The target is the CRISPR-associated protein Cas2 from Hyphomicrobiales.

Target sequence: MAIYIVTYDLNTPGKDYKDLLAAIRKYTYCHALKSAFFVDSAQTAQQIRDTLMKLIDGNDSLYVMRLTGEWGSNRQMPCSAWLNDGRKF

Starting nanobody sequence: QVQLQESGGGLVQPGGSLRLSCIASGRTIDDYTMGWFRQVPGKERTFVSGIRYFGDDTYYVNSVKGRFTISRDRAKNTVYLQMNSLKPEDTAVYYCAAQSDSEPTDYWGQGTQVTVSS

Backbone model:
């Protein structure tokens, strides 16, 4: 099990990207920022990327990065609490 | 500036239920991630549950999953915490919190006492 940050830049005017968001929500997740999610998964970053990239357009950008240790936030909820709640990095 | 007022605390037997309310004024809760924290004397406040203002995403600490439910009523500018299957370990002062992505300071209510005792 590992913790990832999934972040994106979505550029298609008028598209709501509901299928992308629904796919991210199938993971154990926390919606940290408007364009960023934490994900707790046994999959690799590449497997998560491959799943999600099918749901974006060619002018969109997606990064999936493993969180391997130290983190910090100026916010106490919800994702600081989510990260501290028994997660394995 | 948002102002928060909790209510609904009290004394209840183990296995019982309570519903906490947090009424917001000054600003709409639509602008805030709303949450519940709890505090036992001598310890720091700890997160219980939260609800994001963007989307319907809800969050729970593992110790309350399946027992507590957070919800909101936008028309009443109110957030609720339904607490079922209460345990003595749930005894604490419960605080409502409001967090905005555009403000540096979180807002807190005064707290409401929940006591679970046989």
């Amino acid at each position: 099990m590992a913790i990832y940050i999934v972040t994106y830049d979505l550029n298609t005017p008028g598209k709501d990207y509901k299928d992308l968001l629904a796919a991210i929500r199938k993971y154990t997740y926390c919606h940290a920022l408007k364009s960023a999610f934490f994900v707790d998964s046994a999959q690799t970053a590449q497997q998560i990327r491959d799943t999600l990239m099918k749901l974006i357009d060619g002018n969109d950008s997606l990064y999936v990065m493993r969180l391997t240790g130290e983190w910090g936030s100026n916010r106490q909820m919800p994702c600081s609490a989510w990260l501290n709640d028994g997660r394995k990095f | 500036q948002v102002q928060l007022q909790e209510s609904g605390g009290g004394l209840v037997q183990p296995g019982g239920s309570l519903r906490l309310s947090c009424i917001a004024s000054g600003r709409t809760i639509d602008d805030y991630t709303m949450g519940w924290f709890r505090q036992v004397p001598g310890k720091e406040r700890t997160f219980v549950s939260g609800i994001r203002y963007f989307g319907d995403d809800t969050y729970y600490v593992n110790s309350v999953k399946g027992r507590f439910t957070i919800s909101r009523d936008r028309a009443k500018n109110t957030v609720y915490l339904q607490m079922n299957s209460l345990k003595p370990e749930d005894t604490a002062v419960y605080y409502c919190a409001a967090q905005s992505d555009s403000e540096p300071t979180d807002y807190w209510g005064q707290g409401t006492q929940v006591t679970v005792s046989s």

Every structure and binding effect described here was predicted by computation, not measured.

## Round 1: Arg52Trp

We began in the nanobody's CDR2 with Arg52Trp. The arginine hydrogen-bonded to the backbone of target His31 and rested against target Pro78.

The substitution was predicted to impair binding, so the starting design remained the running best. Tryptophan lay against both target residues but lost the hydrogen bond, which suggests that a broad ring was a poor trade for a well-placed donor.

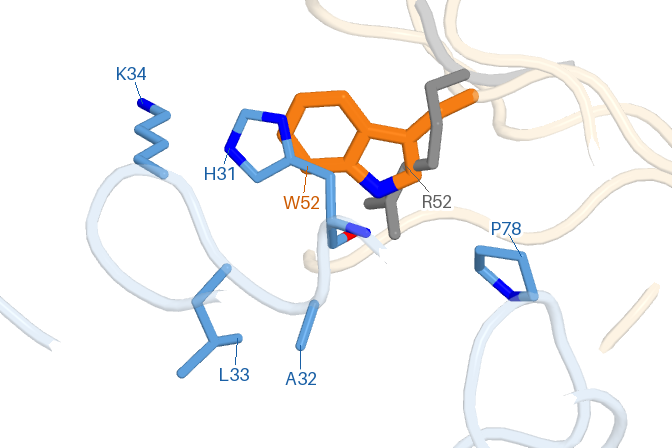
Arg52Trp, with the old side chain in gray, the new one in orange, and target residues including His31 and Pro78 in blue. Throughout, dashed lines are the polar contacts of just the one model drawn; the text goes by what most predictions agree on, which may be fewer bonds.

## Round 2: Gln99Met

Over in CDR3 came Gln99Met. The glutamine lay against target Arg75 and Met77 and hydrogen-bonded to the latter's backbone.

This variant scored far below the running best. It could not be placed reliably on the target, so we had no new contacts to inspect. Methionine is similar in length but has no amide, making the missing polar group a plausible cause.

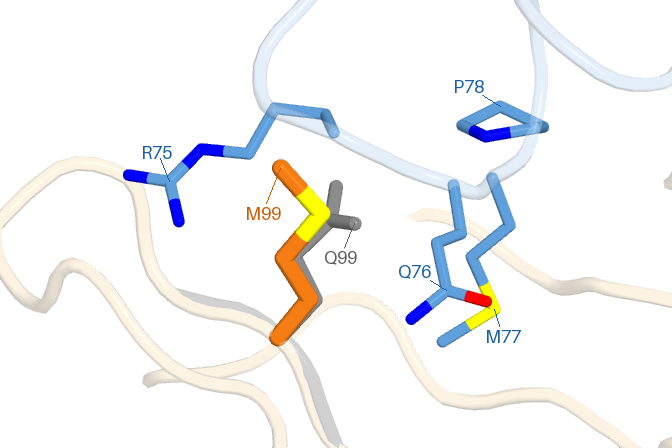
Gln99Met, laid onto the earlier design's pose beside target Arg75, Gln76, Met77 and Pro78.

## Round 3: Arg52Gln and Glu103Ser

This round paired Arg52Gln with Glu103Ser. Binder Arg52 met target His31 and Pro78, while Glu103, in CDR3, hydrogen-bonded through its own backbone to target Arg75.

The pair was predicted to be beneficial, and both substitutions entered the running best. The new residues kept those same contacts, which therefore don't explain the gain, and we cannot credit either alone. Notice, though, that glutamine preserved the bond that tryptophan had lost.

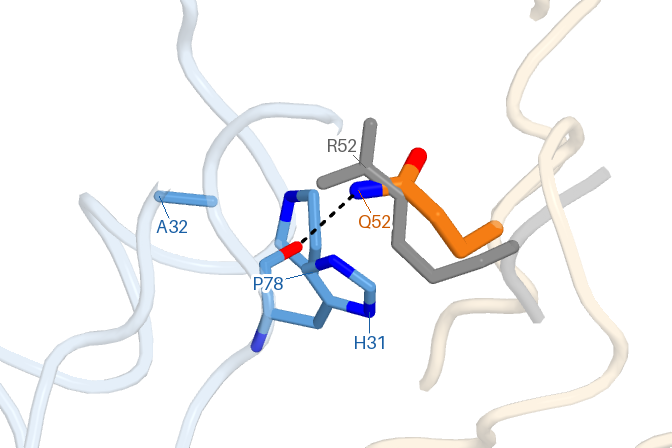
Arg52Gln beside target His31, Ala32 and Pro78.

## Round 4: Tyr59Leu

Tyr59Leu replaced a CDR2 tyrosine that sat against target Cys30 and Pro78 and hydrogen-bonded to the backbone of target His31.

It was predicted to be strongly deleterious. Leucine touched target Pro78 and Trp82 but gave up Cys30 and the backbone bond. Elsewhere, binder Asp57 gained a bond to target His31, and binder Asp106 lost one to target Gln76. The site probably needed tyrosine's reach and hydroxyl as well as its hydrophobic surface.

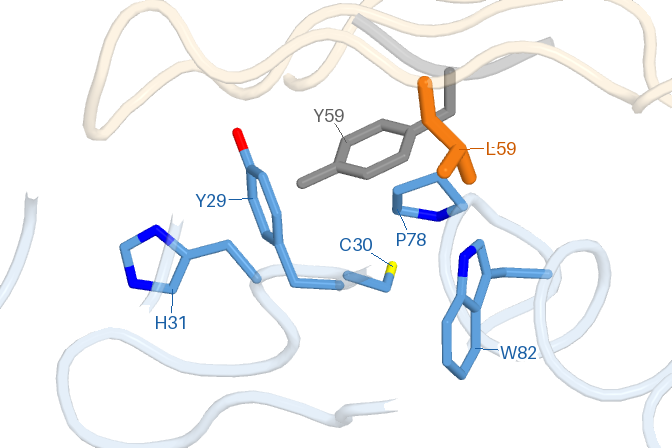
Tyr59Leu among target Tyr29, Cys30, His31, Pro78 and Trp82.

## Round 5: Phe54Tyr

Phe54Tyr added a hydroxyl to a CDR2 ring that, in the running best, nestled against target His31, Leu33 and Lys34.

The result scored below the running best. Tyrosine kept target His31 and bonded to the backbone of Ala32, but left Leu33 and Lys34. Other contacts shifted too, with binder Thr33 losing target Met77. Apparently the new hydrogen bond did not repay the disturbed packing.

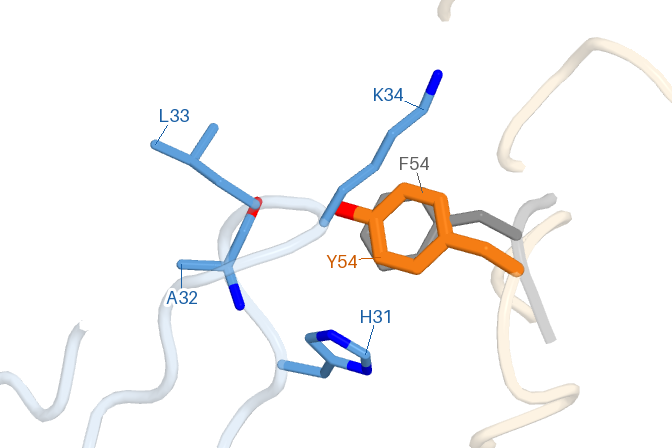
Phe54Tyr beside target His31, Ala32, Leu33 and Lys34.

## Round 6: Gly35Ala and Phe54Tyr

Next, Phe54Tyr came together with Gly35Ala in CDR1. The glycine only grazed target Met77, while the phenylalanine covered target His31, Leu33 and Lys34.

Together they were predicted to impair binding severely. Yet alanine now pressed on Met77, and tyrosine kept the ring's contacts while bonding to the target backbone from His31 to Leu33. Binder Thr33 and Asp106, however, lost target Met77 and Gln76, respectively. Since tyrosine alone cost less, the added methyl may have crowded the interface.

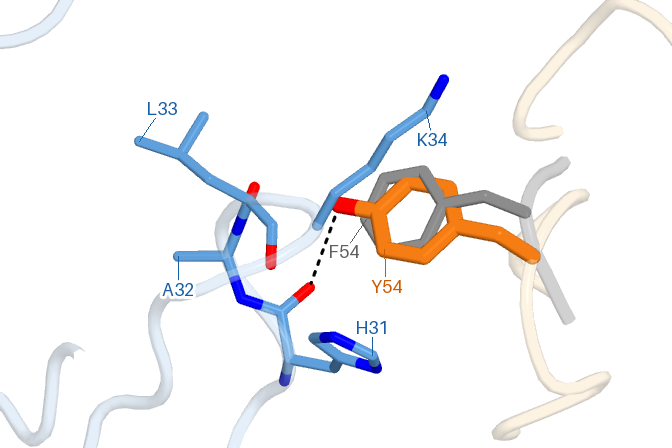
Phe54Tyr in the paired variant, with target His31 through Lys34.

## Round 7: Met34Tyr and Phe54Gln

Met34Tyr changed a CDR1 residue that scarcely reached target Met77, and Phe54Gln replaced the ring lying on target His31, Leu33 and Lys34.

This combination scored far below the running best. Binder Tyr34 stayed marginal, Gln54 found no lasting partner, and contacts shifted elsewhere. Losing the ring's packing is a reasonable explanation, though a bulky residue at 34 could also have strained the nanobody's core.

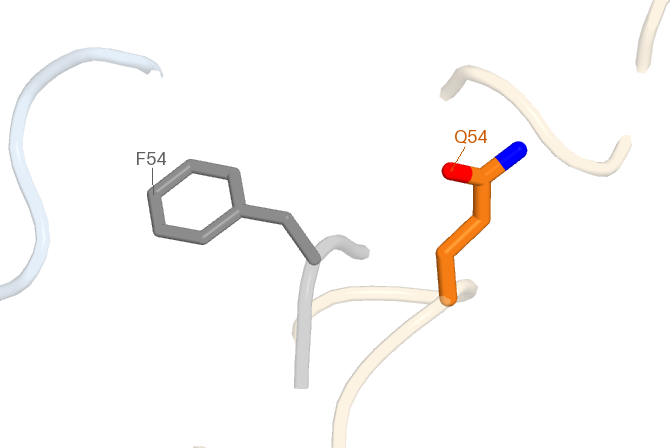
Phe54Gln, with the old binder laid onto the new pose and no target residue near enough to draw.

## Round 8: Pro104Asn

Back in CDR3, Pro104Asn replaced a proline that just brushed target Arg75.

The substitution was predicted to improve binding and joined the running best. Asparagine formed a hydrogen bond to target Asn74. Its amide likely suited this polar stretch of target loop, and removing proline may also have relaxed the binder's backbone.

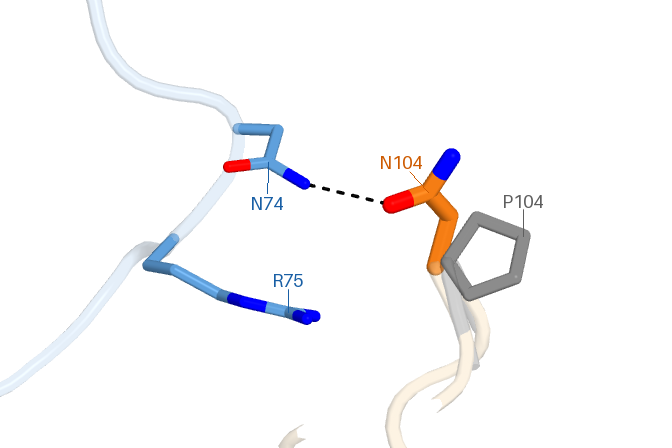
Pro104Asn beside target Asn74 and Arg75.

## Round 9: Gln99Asp

Gln99Asp put a negative charge near target Arg75. At this stage the glutamine leaned on target Arg75 and Met77 and bonded to the backbone of Gln76 and Met77.

The predicted effect was strongly deleterious. Aspartate made a salt bridge with Arg75 but lost the packing and the backbone bonds. It is shorter, and its side chain cannot donate a hydrogen bond. Taken with methionine, this suggests that both glutamine's length and its amide mattered.

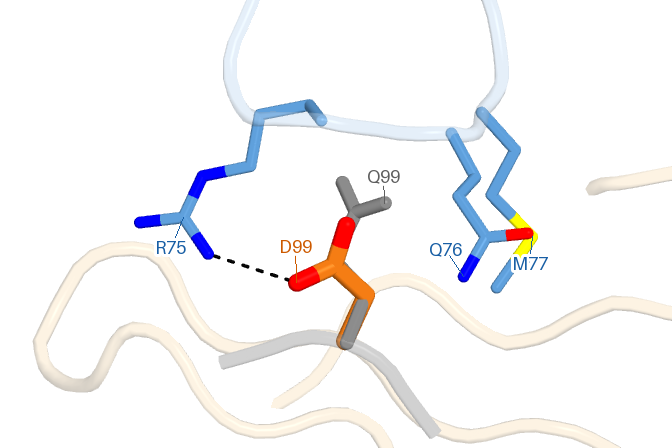
Gln99Asp beside target Arg75, Gln76 and Met77.

## Round 10: Tyr53Glu and Ser103Thr

Here Tyr53Glu in CDR2 accompanied Ser103Thr in CDR3. The tyrosine rested on target Lys34, and the serine's backbone bonded to target Arg75.

The variant scored far below the running best. Neither new residue held a consistent contact, although binder Asp101 gained a salt bridge with target Arg75. Glutamate may have lacked the flat surface for lysine to lie on, or threonine's branch may have shifted CDR3; we cannot separate the two.

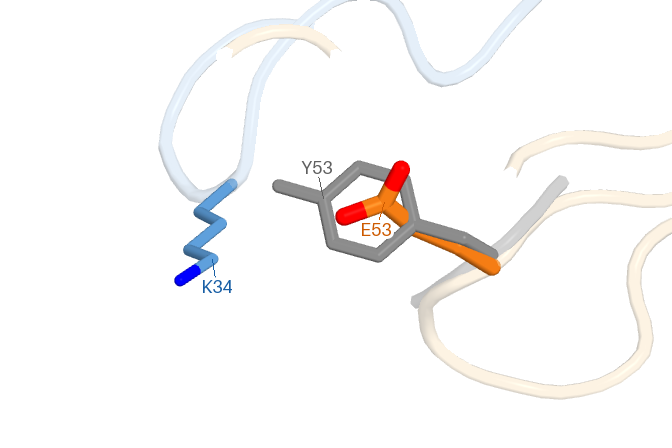
Tyr53Glu with target Lys34.

## Round 11: Phe54Val and Asp57Ser

Phe54Val and Asp57Ser both fell in CDR2. The phenylalanine contacted target His31, Leu33 and Lys34. The aspartate formed a salt bridge with Arg25, on a target helix, and both touched and hydrogen-bonded to target Tyr29.

Binding was predicted to be greatly impaired, and no dependable arrangement of the complex emerged. Shrinking the hydrophobic side chain, removing the charge, or both could have been responsible.

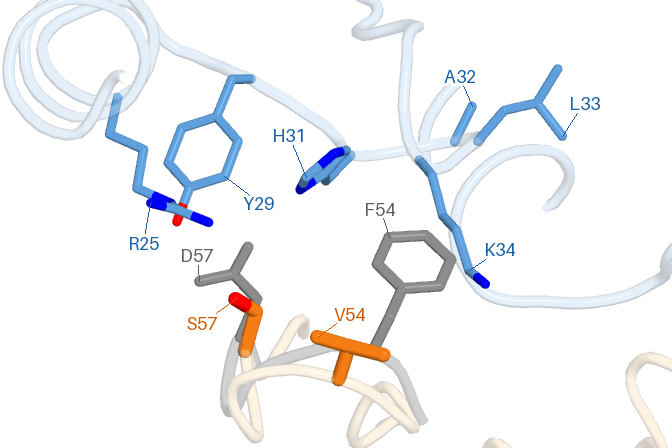
Phe54Val and Asp57Ser, laid onto the earlier design's pose near target Arg25, Tyr29 and His31 through Lys34.

## Round 12: Gly35Pro and Asp57Gln

Gly35Pro altered the binder glycine at the edge of target Met77, while Asp57Gln replaced the partner of target Arg25 and Tyr29.

The pair was predicted to be highly deleterious. Its placement was too uncertain for us to read contacts. Neutral glutamine cannot keep a salt bridge, and proline could have distorted the nanobody's backbone, so either might account for the drop.

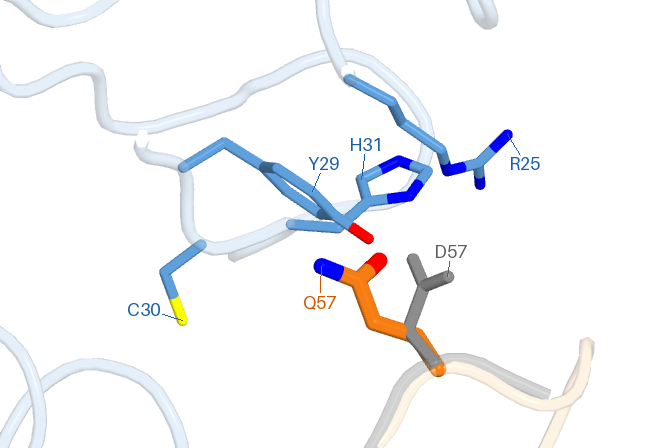
Asp57Gln, laid onto the earlier design's pose near target Arg25, Tyr29, Cys30 and His31.

## Round 13: Asn104Ile

Asn104Ile exchanged the CDR3 asparagine bonded to target Asn74 for a branched, hydrophobic residue.

It scored below the running best. Isoleucine lost the bond and merely skimmed target Arg75, much as proline had. That supports the idea that asparagine's advantage came from its hydrogen bond, beyond any benefit of removing proline.

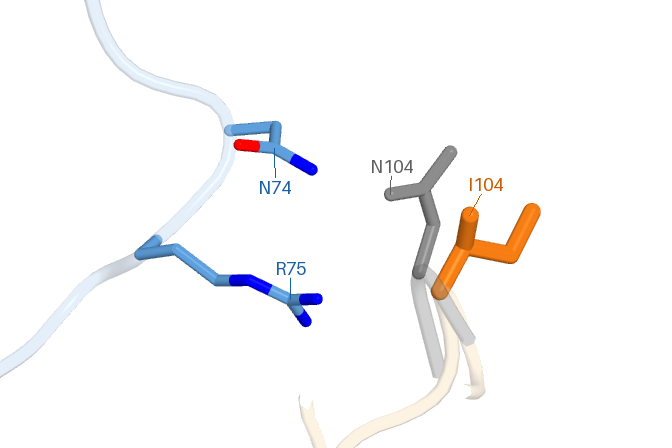
Asn104Ile beside target Asn74 and Arg75.

## Round 14: Asp57Pro and Tyr59His

Asp57Pro and Tyr59His changed nearby CDR2 residues. The aspartate engaged target Arg25 and Tyr29, and the tyrosine met target Cys30, Pro78 and the His31 backbone.

These substitutions were predicted to impair binding sharply, leaving no trustworthy model of the complex. Proline removes the charge and constrains the backbone, while histidine has less reach than tyrosine. Either could have loosened the hold on the target's strand.

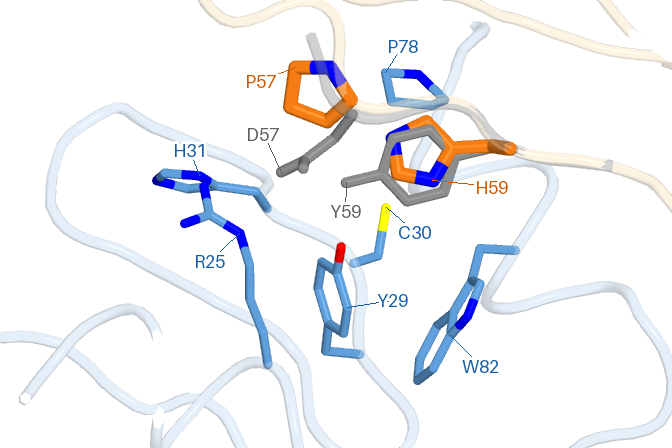
Asp57Pro and Tyr59His, laid onto the earlier design's pose near target residues including Arg25, Tyr29, His31 and Pro78.

## Round 15: Phe54Trp

Phe54Trp enlarged the CDR2 ring that lay across target His31, Leu33 and Lys34.

This was predicted to be deleterious. Tryptophan retained only His31, and neighboring binder Tyr53 lost its contact with target Lys34. Being aromatic was apparently not enough: phenylalanine's size and shape seemed to fit this patch better.

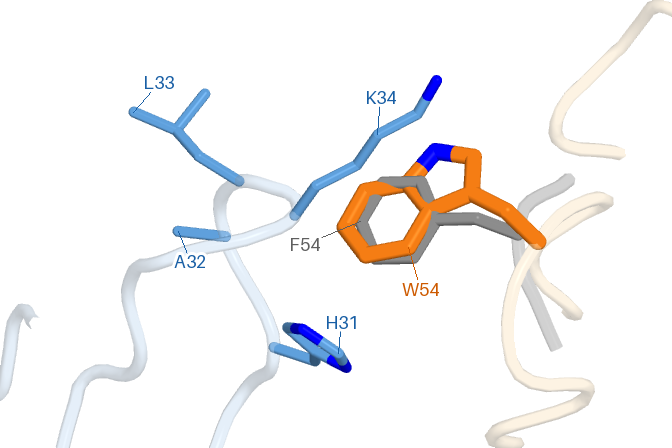
Phe54Trp beside target His31, Ala32, Leu33 and Lys34.

## Round 16: Asp101Gln

Asp101Gln removed a negative charge from CDR3, where the aspartate's backbone hydrogen-bonded to target Arg75.

The variant scored above the running best and replaced it. Glutamine itself hardly met Arg75, but binder Gln52 gained a bond to the backbone of target Ala32. The nanobody may have settled a little differently, since the local contacts don't explain the improvement.

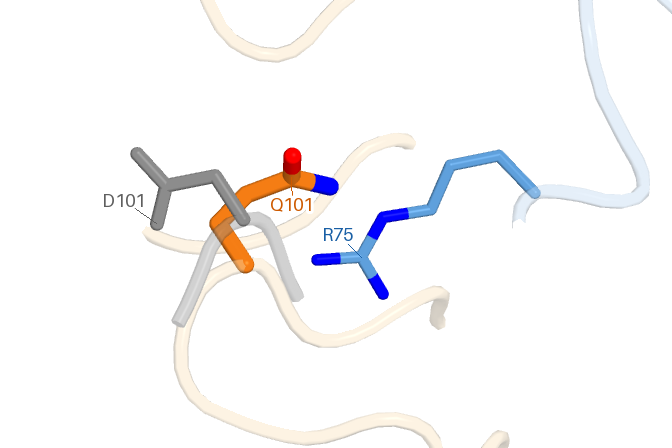
Asp101Gln with target Arg75.

## What the predictions favored

The overall best design carried Arg52Gln, Asp101Gln, Glu103Ser and Pro104Asn. It scored far above the start, with a confidently predicted interface.

Final sequence: QVQLQESGGGLVQPGGSLRLSCIASGRTIDDYTMGWFRQVPGKERTFVSGIQYFGDDTYYVNSVKGRFTISRDRAKNTVYLQMNSLKPEDTAVYYCAAQSQSSNTDYWGQGTQVTVSS

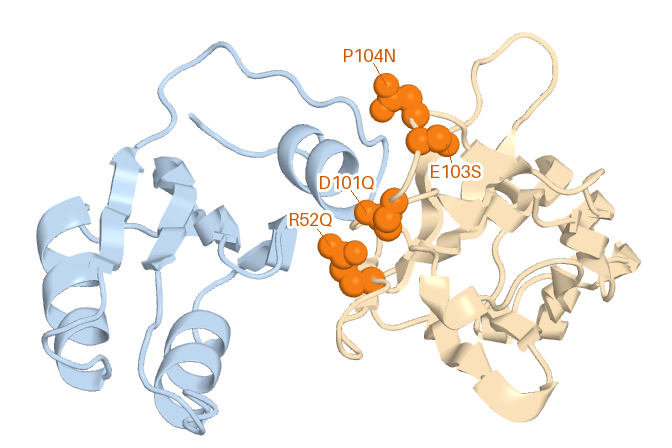
The final complex, with the target in pale blue, the binder in pale orange, and side chains that differ from the start as orange spheres.

So what did this target want? Along its strand from Tyr29 to Leu33, the predictions favored a CDR2 that combined backbone hydrogen bonds with closely fitting rings: Gln52 as a donor, phenylalanine at 54, and tyrosine at 59. Binder Tyr53 lay on target Lys34, and acidic Asp57 paired with target Arg25, though those two positions were changed only alongside others.

Along the target loop from Asn74 to Met77, the predictions favored neutral, polar CDR3 residues: above all Gln99, reaching the target backbone, then Asn104, bonding to target Asn74, with Gln101 and, less certainly, Ser103. Around them, binder Thr33, Phe37 and Phe47 contacted target Met77, and binder Asn62 bonded to target Asp85, though none of these was varied.

The predictions argued against losing the amide at binder position 99 or 104, putting tryptophan at 52, or replacing the rings at 54 and 59. Paired substitutions also cautioned against enlarging binder Gly35 or neutralizing Asp57. In these models, a new hydrogen bond or salt bridge did not make up for lost packing.